Target, 3-oxoadipate enol-lactonase 2 from Alphaproteobacteria: MKKGYINSSTYFEANINSYDVTNIFIHGVGLNQTMWSDQKKYFKKKSTVFYDLLNHGKTMKKYNTINFRDFNNQLIELIDHLKIKRFNLIGFSLGALIAQHFAANFSNKINKLIIIASVFDRSREQKLKVKKRYEKSLSGKSISDDSIKRWFNLNYLNKNPLVYKFFFNILKNNNPKDFLPAYKLFVESDNYKINFLNIKKPTLVITGENDIGSTPRMSLMLSKKIKKSKIYIIKKAKHMGIYEKSKIVNLEIEKFISN

Starting binder, a 123-residue nanobody (VHH): QVQLQESGGGLVQAGGSLRLSCAASERTDSIYAVGWFRQAPGREREFLAQILWNYGLTYYAESVKDRTTISRDNAKNTVYLEMNNLNADDTGIYFCAADLGYYIPNDEEYDYWGQGTQVTVSS

Predicted complex (target, then binder):
Amino acid sequence: MKKGYINSSTYFEANINSYDVTNIFIHGVGLNQTMWSDQKKYFKKKSTVFYDLLNHGKTMKKYNTINFRDFNNQLIELIDHLKIKRFNLIGFSLGALIAQHFAANFSNKINKLIIIASVFDRSREQKLKVKKRYEKSLSGKSISDDSIKRWFNLNYLNKNPLVYKFFFNILKNNNPKDFLPAYKLFVESDNYKINFLNIKKPTLVITGENDIGSTPRMSLMLSKKIKKSKIYIIKKAKHMGIYEKSKIVNLEIEKFISN
Amino acid sequence: QVQLQESGGGLVQAGGSLRLSCAASERTDSIYAVGWFRQAPGREREFLAQILWNYGLTYYAESVKDRTTISRDNAKNTVYLEMNNLNADDTGIYFCAADLGYYIPNDEEYDYWGQGTQVTVSS
Repeated sequence: MKKGYINSSTYFEANINSYDVTNIFIHGVGLNQTMWSDQKKYFKKKSTVFYDLLNHGKTMKKYNTINFRDFNNQLIELIDHLKIKRFNLIGFSLGALIAQHFAANFSNKINKLIIIASVFDRSREQKLKVKKRYEKSLSGKSISDDSIKRWFNLNYLNKNPLVYKFFFNILKNNNPKDFLPAYKLFVESDNYKINFLNIKKPTLVITGENDIGSTPRMSLMLSKKIKKSKIYIIKKAKHMGIYEKSKIVNLEIEKFISN
Repeated sequence: QVQLQESGGGLVQAGGSLRLSCAASERTDSIYAVGWFRQAPGREREFLAQILWNYGLTYYAESVKDRTTISRDNAKNTVYLEMNNLNADDTGIYFCAADLGYYIPNDEEYDYWGQGTQVTVSS
């Protein structure tokens, strides 16, 4: 897999060929492209791109205030550098929101869209809960342990302590100046309207059965806004079903992108 | 081919309730969703409710959501529509339909339709 930087800023890892539609993966807030380790293995014979978002991972450019337009411009710069005209777009959490905004603004560049663990039309109570997590992080208090326990089944974490350590280290190593602007955008994402009528390409909406932040009901209601969409619910999964249940989720993704 | 058979129609008093059944057979493992529709004389077919086959998630038309319930009996491969507080405007032919979804990218939301069952609401 080729590794590099675009314009001395955006970090990417890619395995591009001319035979396949390229599959581009967008990570969640506070994470980086390494969350896709199982997808990198499973899709190693396909055309793939993984990159670090602005304010995250190895990507060097930082914004004190960031919005979805900045993330969309980052993706445009990446695909222009890599000479990618049309692609499948796979987004997780914040990356799912970025993917939706991108697909609404640049529908002609999308072949298929996959939205994983996306929030949609949060209730007042849900908005308060995510705002409290943001305020805790803003005050300098860690949210890493609580986040990981919300993302994974407890028995899975107990059997896989290296997984806990992996994600804890990613979250712990975030610079607050970089992380908090992106987290604020995630918290306030309901204020940024998406013209769903412009999302005209086949779309798969995925979430965990037990995801309390990005619920199955949210995925259903989101899919009702997108004409050519269906949902897939990962049985017994929380927020990180794409990681914890990667074997079955990878099969569903492959089935969708291959049709 | 998925085959759908509606039952439970007939004459109902105003203010009463209906409970319709949609029995699915043949290739039921390919079903993504089942929906209920109705068509009054001289009117367009109207969406009422949908249930996702494997997930049990429900979705209702705004006009009927406060008095309508859709459910599925997994053992019988049967989807039910219950509607309360009926009035004359609820008279029509009620249809169930199956959406296979993930294998057929077409413009139609539902791929297979039952023959329908008549519901008549009297005062």

The site lies near the target's C-terminus. It comprises a helical stretch bearing Pro216, Arg217, Leu220, Met221 and Lys224, and a strand running from Ser229 to Ile233, so hydrophobic side chains and backbone groups are offered among basic residues. The starting nanobody meets it mainly through CDR2, with Tyr32 of CDR1 and Asp99 of CDR3 also reaching the strand.

Numbering is sequential along each chain and follows no antibody scheme; every residue named with a number above 200 belongs to the target. All structures and effects described here are computed predictions, and no binding has been measured. Each variant is built on, and compared with, the working design, meaning the best one up to that point.

## Variant 1

The replacement p.Tyr55Phe removes the hydroxyl from a CDR2 tyrosine that lies against target Ile231, Tyr232 and Ile233 and hydrogen-bonds to the Ile233 backbone. The prediction is a far worse binder, and the starting design is kept. The variant cannot be placed reliably on the target. Since phenylalanine preserves the ring, the hydroxyl's bond to the strand is probably an important anchor.

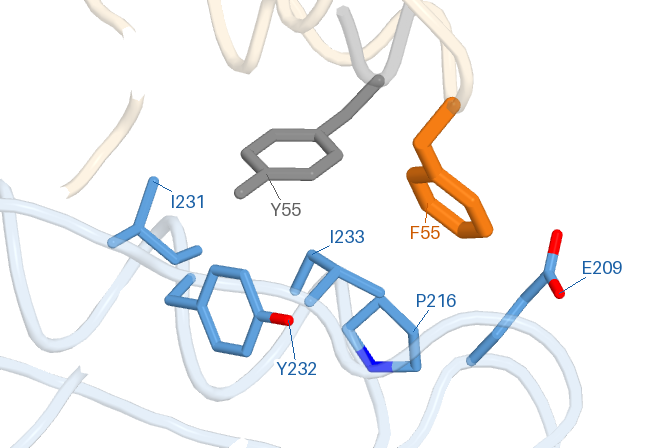
p.Tyr55Phe near target Ile231, Tyr232 and Ile233, with the old side chain in gray, the new one in orange and target residues in blue. Dashes in these pictures mark polar contacts in a single prediction; only those that persist from model to model count as bonds in the text.

## Variant 2

Three CDR3 positions change in p.Tyr102Arg + p.Pro105Val + p.Asn106Asp. Tyr102 only grazes target Lys230 and Asn259, and the other two have no persistent partner. Predicted binding is better than that of the starting design, and this becomes the working design. None of the new side chains engages the target consistently, so their contacts do not explain the gain. Removing proline may let the loop settle differently, but no single replacement can be credited.

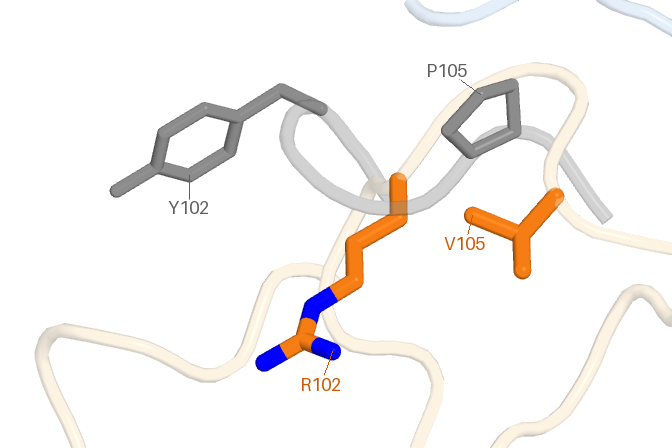
The p.Tyr102Arg and p.Pro105Val replacements, with no target residue near enough to be drawn.

## Variant 3

The replacement p.Ile104Val shortens a CDR3 side chain that just brushes target Lys228. Binding is expected to stay about level, and the working design keeps isoleucine. Valine makes no lasting contact, and there was probably little to lose in this loop arrangement.

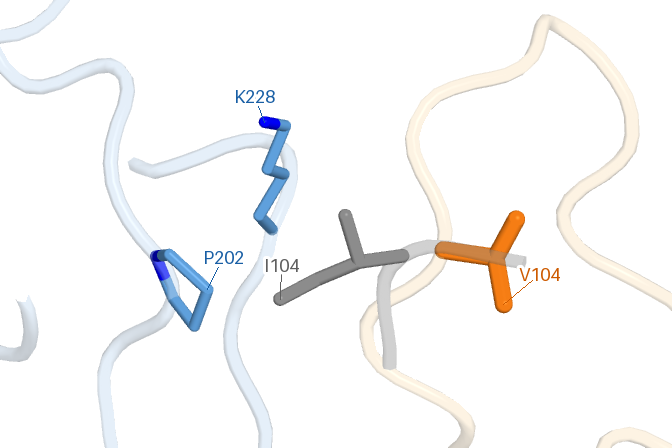
p.Ile104Val with target Pro202 and Lys228.

## Variant 4

All three CDRs are altered in p.Tyr32Arg + p.Thr58Val + p.Ile104Thr. Tyr32 rests against target Lys230 and hydrogen-bonds to the Ile231 backbone, Thr58 bonds through its own backbone to Arg217, and Ile104 brushes Lys228. Predicted binding falls far below the working design, and the set is discarded. No dependable complex emerges. Arginine at 32 is a plausible cause, since it brings positive charge toward a lysine, but the three effects cannot be separated.

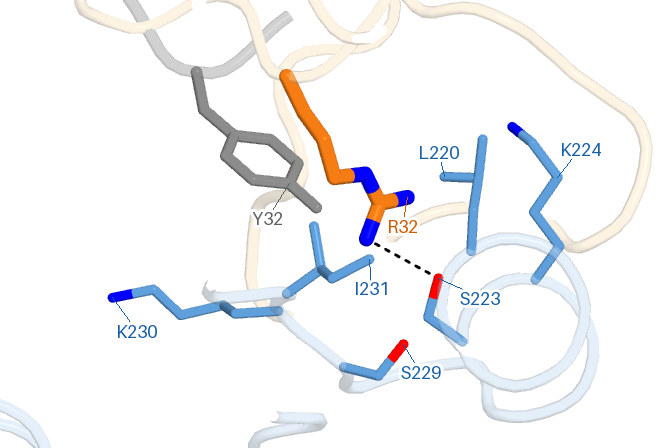
p.Tyr32Arg near target Lys224, Ser229, Lys230 and Ile231.

## Variant 5

In p.Tyr55Asn, a small amide takes the place of the tyrosine that covers target Ile231 to Ile233 and bonds to the strand backbone. Predicted affinity is severely compromised, and Tyr55 stays. The binder's position becomes uncertain. Asparagine can form hydrogen bonds but lacks the ring and its reach; together with the phenylalanine result, this suggests that the position needs both the ring and its polar tip.

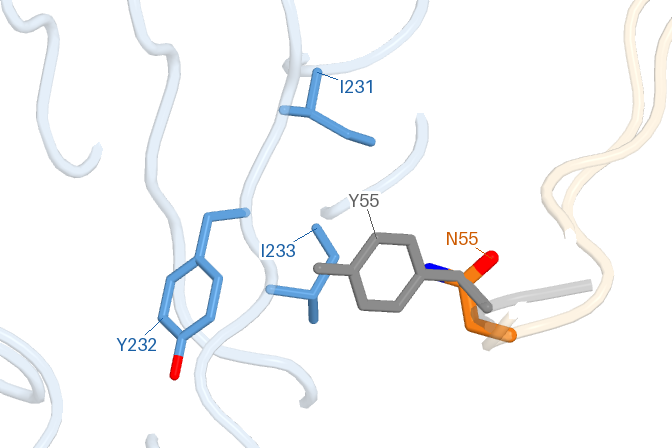
p.Tyr55Asn laid onto the earlier design's pose, with target Ile231, Tyr232 and Ile233.

## Variant 6

The replacement p.Asp99His changes the CDR3 residue that forms a salt bridge with target Lys230. The result is predicted to be a much worse binder and is not retained. Histidine finds no stable partner, and binder Leu52 loses touch with target Leu220. A mostly neutral ring cannot offset the lysine's charge as a carboxylate does, which likely accounts for the drop.

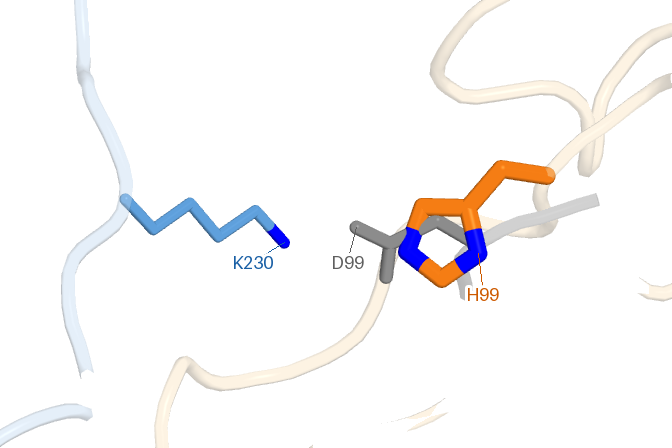
p.Asp99His beside target Lys230.

## Variant 7

In p.Tyr103Arg, the outgoing CDR3 tyrosine sits against target Ser229, Lys230 and Phe256. Modelled binding is worse than that of the working design, which keeps Tyr103. Arginine makes only glancing contact with Lys230, and binder Leu52 again parts from Leu220. A flexible cation is probably a poor substitute for a ring between a phenylalanine and a lysine.

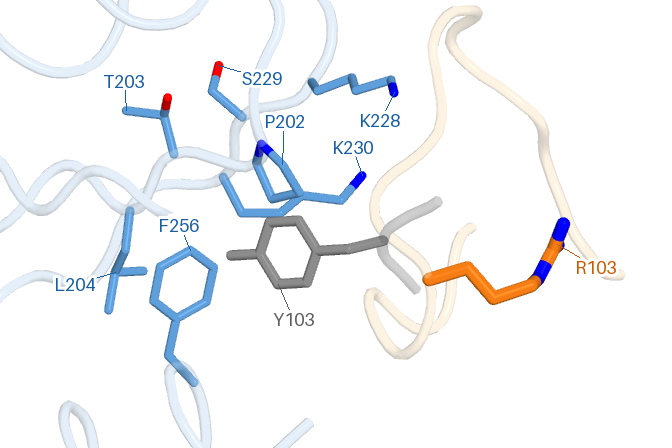
p.Tyr103Arg among target Lys228, Ser229, Lys230 and Phe256.

## Variant 8

The replacement p.Leu57Thr affects a CDR2 leucine nestled against Pro216 and Leu220 of the target helix. Binding is expected to decrease sharply, so leucine is retained. No trustworthy binding mode is found. Threonine is shorter and partly polar, and presumably covers this hydrophobic patch poorly.

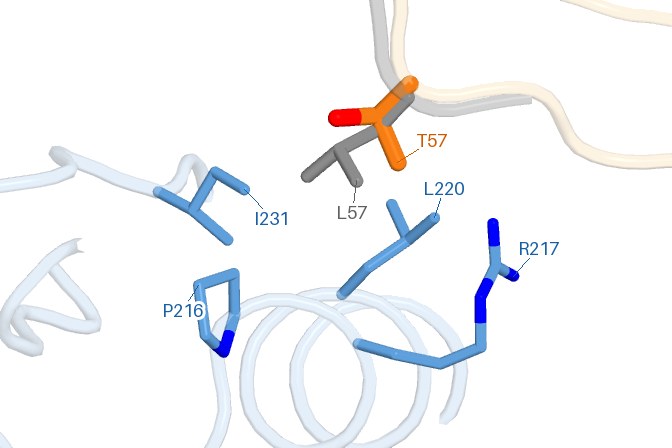
p.Leu57Thr laid onto the earlier design's pose, with target Pro216, Arg217, Leu220 and Ile231.

## Variant 9

With p.Tyr59Trp, a larger ring replaces the CDR2 tyrosine lying across target Met221 and Lys224. Predicted binding is down against the working design, and the replacement is dropped. Tryptophan keeps the Lys224 contact but loses Met221, while binder Leu52 separates from Leu220. The bulkier ring seems to fit the helix surface less well.

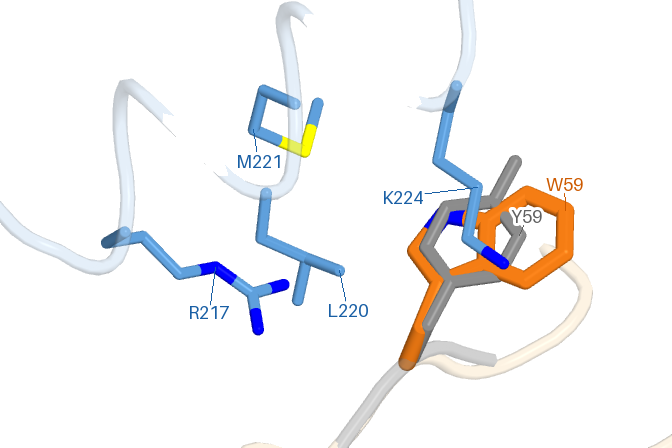
p.Tyr59Trp near target Arg217, Leu220, Met221 and Lys224.

## Variant 10

The replacement p.Gly101Asn adds a side chain at a CDR3 position that only skims target Lys230. Predicted affinity is improved, and Asn101 enters the working design. Its backbone hydrogen-bonds to Lys230, and binder Tyr103 gains a contact with target Lys255. Because the new bond uses the main chain, asparagine may act by restricting a flexible loop. The Leu52 contact with Leu220 disappears here too, so that loss alone is unlikely to explain the earlier declines.

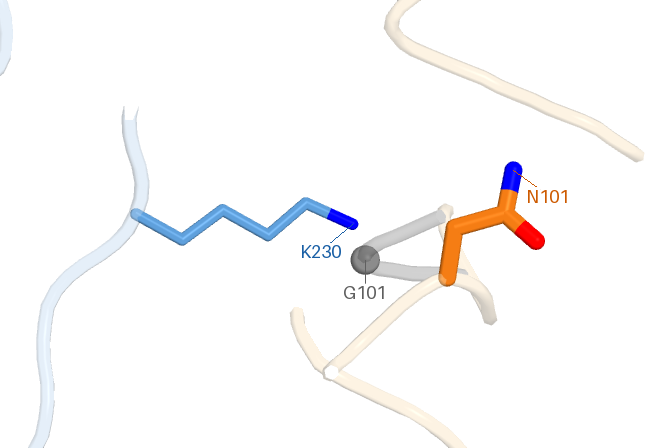
p.Gly101Asn beside target Lys230.

## Variant 11

The set p.Tyr32Arg + p.Leu57Asn + p.Asn101Ser alters the tyrosine bonded to target Ile231, the leucine against Pro216 and Leu220, and the residue whose backbone binds Lys230. This is a far worse binder in the prediction, and none of it is kept. Its placement on the target is unresolved. A polar residue at 57 echoes the threonine variant, but the other replacements may also contribute.

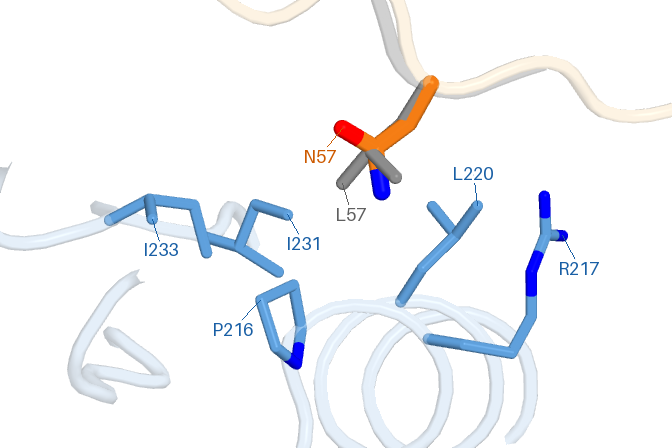
p.Leu57Asn laid onto the earlier design's pose, with target Pro216, Leu220, Ile231 and Ile233.

## Variant 12

In p.Tyr59Arg, a charged chain replaces the ring that meets target Met221 and Lys224. Computed binding is far worse than that of the working design, so Tyr59 remains. No credible complex is obtained. Arginine gives up the aromatic face and would put like charge near Lys224. With tryptophan showing a milder decline, the position appears to prefer an uncharged ring of tyrosine's size.

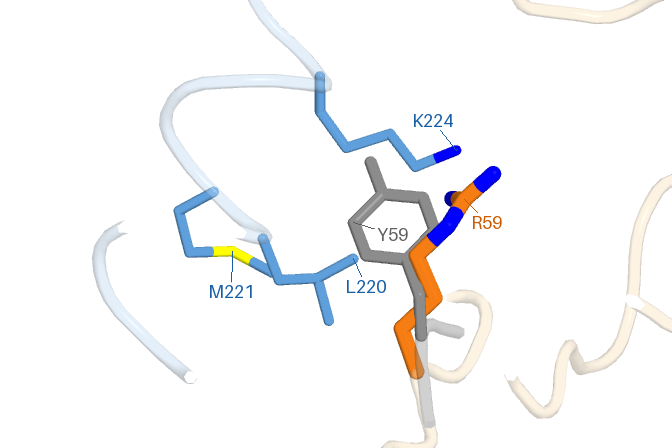
p.Tyr59Arg near target Leu220, Met221 and Lys224.

## Variant 13

The replacement p.Leu57Phe enlarges the hydrophobic residue facing target Pro216 and Leu220. Binding is expected to decrease greatly, and the working design is unchanged. Phenylalanine keeps both partners and also reaches Ile231 and Ile233, so the contacts alone do not explain the result. The ring may crowd the space between helix and strand. Given the threonine result, shape seems to matter as well as hydrophobicity.

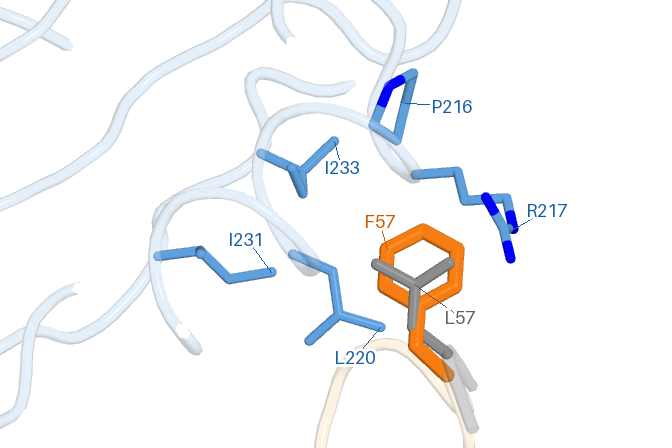
p.Leu57Phe among target Pro216, Leu220, Ile231 and Ile233.

## Variant 14

In p.Tyr32Ile + p.Arg102Gln + p.Asp107Gln, Tyr32 starts out against target Lys230 and bonded to Ile231, Arg102 is close to the like-charged Lys255, and Asp107 lightly touches Lys227 and Lys228. Predicted binding is far down against the working design, and the set is rejected. The binder has no well-defined position. Isoleucine cannot supply tyrosine's side-chain hydrogen bond, which makes position 32 a suspect, though its effect is not isolated.

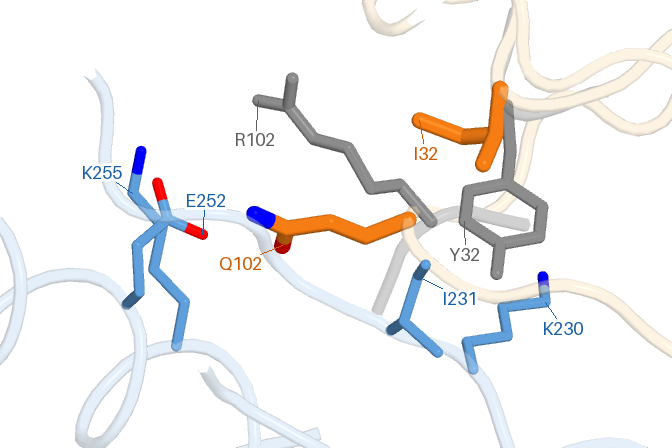
p.Tyr32Ile and p.Arg102Gln laid onto the earlier design's pose, with target Lys230, Ile231, Glu252 and Lys255.

## Variant 15

Here p.Asp107Gln is made alone, at the CDR3 aspartate on the fringe of target Lys227 and Lys228. Predicted affinity is improved, and the variant becomes the working design. Gln107 hydrogen-bonds to the backbones of Ser223 and Ile226 and to Lys224 and Ser229, leans on Lys224, and forms a main-chain bond with Lys227. Glutamine is longer than aspartate and can donate as well as accept hydrogen bonds, which probably suits the end of the target helix.

The rest of CDR3 adjusts. Leu100 gains a backbone bond to Lys230 as Asn101 loses its own, Asp106 settles against Lys227, and Tyr103 leaves Lys255. The preceding variant's decline therefore likely involves position 32, position 102 or the combination.

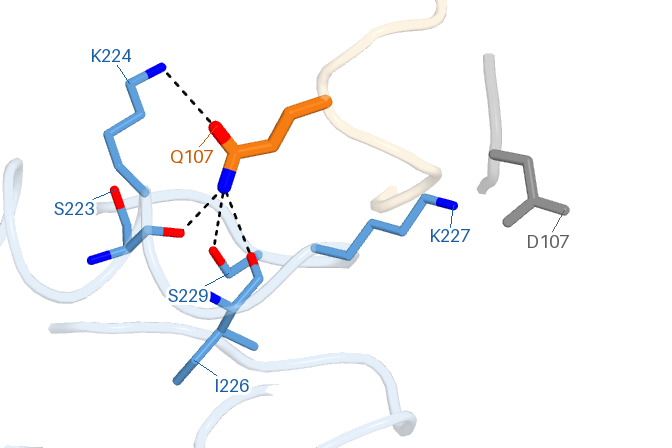
p.Asp107Gln with target Ser223, Lys224, Ile226, Lys227 and Ser229, the old binder laid onto the new pose.

## Variant 16

The set p.Leu52Tyr + p.Thr58Ser + p.Asp106Gly changes a leucine touching target Ile231, the threonine whose backbone binds Arg217, and an aspartate salt-bridged to Lys227. The prediction is a worse binder, and the set is not adopted. Tyr52 reaches both Leu220 and Ile231, and Ser58 keeps the backbone bond, but Gly106 lets go of the target.

Elsewhere, Asn101 regains its Lys230 bond and Tyr103 meets Glu252 and Lys255, while hydrogen bonds from Gln50 to Lys224, Tyr55 to Ile233 and Leu100 to Lys230 are lost. The missing salt bridge, a shift caused by the larger residue at 52, or both could be responsible.

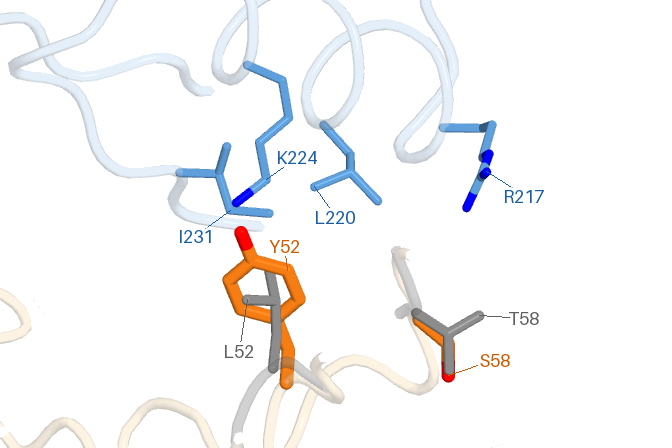
p.Leu52Tyr and p.Thr58Ser near target Arg217, Leu220, Lys224 and Ile231.

## Final design and site preferences

The best design overall is variant 15: QVQLQESGGGLVQAGGSLRLSCAASERTDSIYAVGWFRQAPGREREFLAQILWNYGLTYYAESVKDRTTISRDNAKNTVYLEMNNLNADDTGIYFCAADLNRYIVDQEEYDYWGQGTQVTVSS

It carries p.Gly101Asn + p.Tyr102Arg + p.Pro105Val + p.Asn106Asp + p.Asp107Gln, all in CDR3. It is predicted to bind far better than the starting nanobody, with a confidently modelled interface.

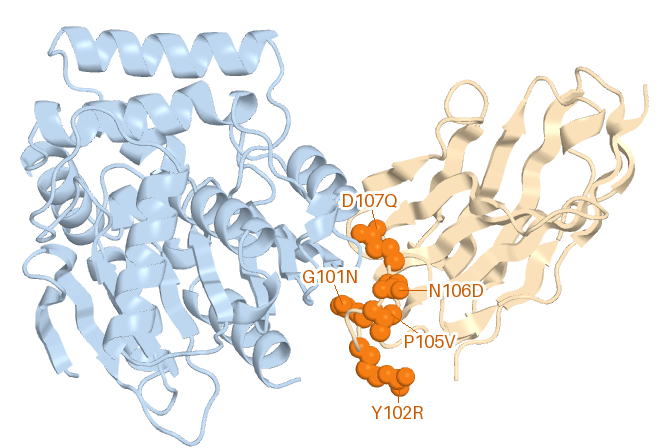
The whole final complex, with the target in pale blue, the binder in pale orange and side chains that differ from the start as orange spheres.

The predictions favor preserving the CDR2 core: Tyr55 with its ring and hydroxyl at the target strand, a leucine at 57 against Pro216 and Leu220, and Tyr59 across Met221 and Lys224. Gln50, Leu52 and the backbone of Thr58 support these contacts. Tyr32 also appears worth keeping, although it was only replaced in combinations.

In CDR3, the predictions favor an acid at 99 for target Lys230, tyrosine over arginine at 103, asparagine over glycine at 101, and glutamine at 107 to bond with the helix end and adjoining loop. Asp106 pairs with Lys227, though its contribution is not isolated. Ile104, marginal when tested, finally lies against Pro202, Leu204, Lys228, Ser229, Lys230 and Phe256, so its earlier tolerance of valine may no longer hold.

The predictions disfavor trading contact tyrosines for arginine on this lysine-rich surface, removing the hydroxyl at 55 or the charge at 99, making 57 smaller and polar, and adding bulk at 57 or 59.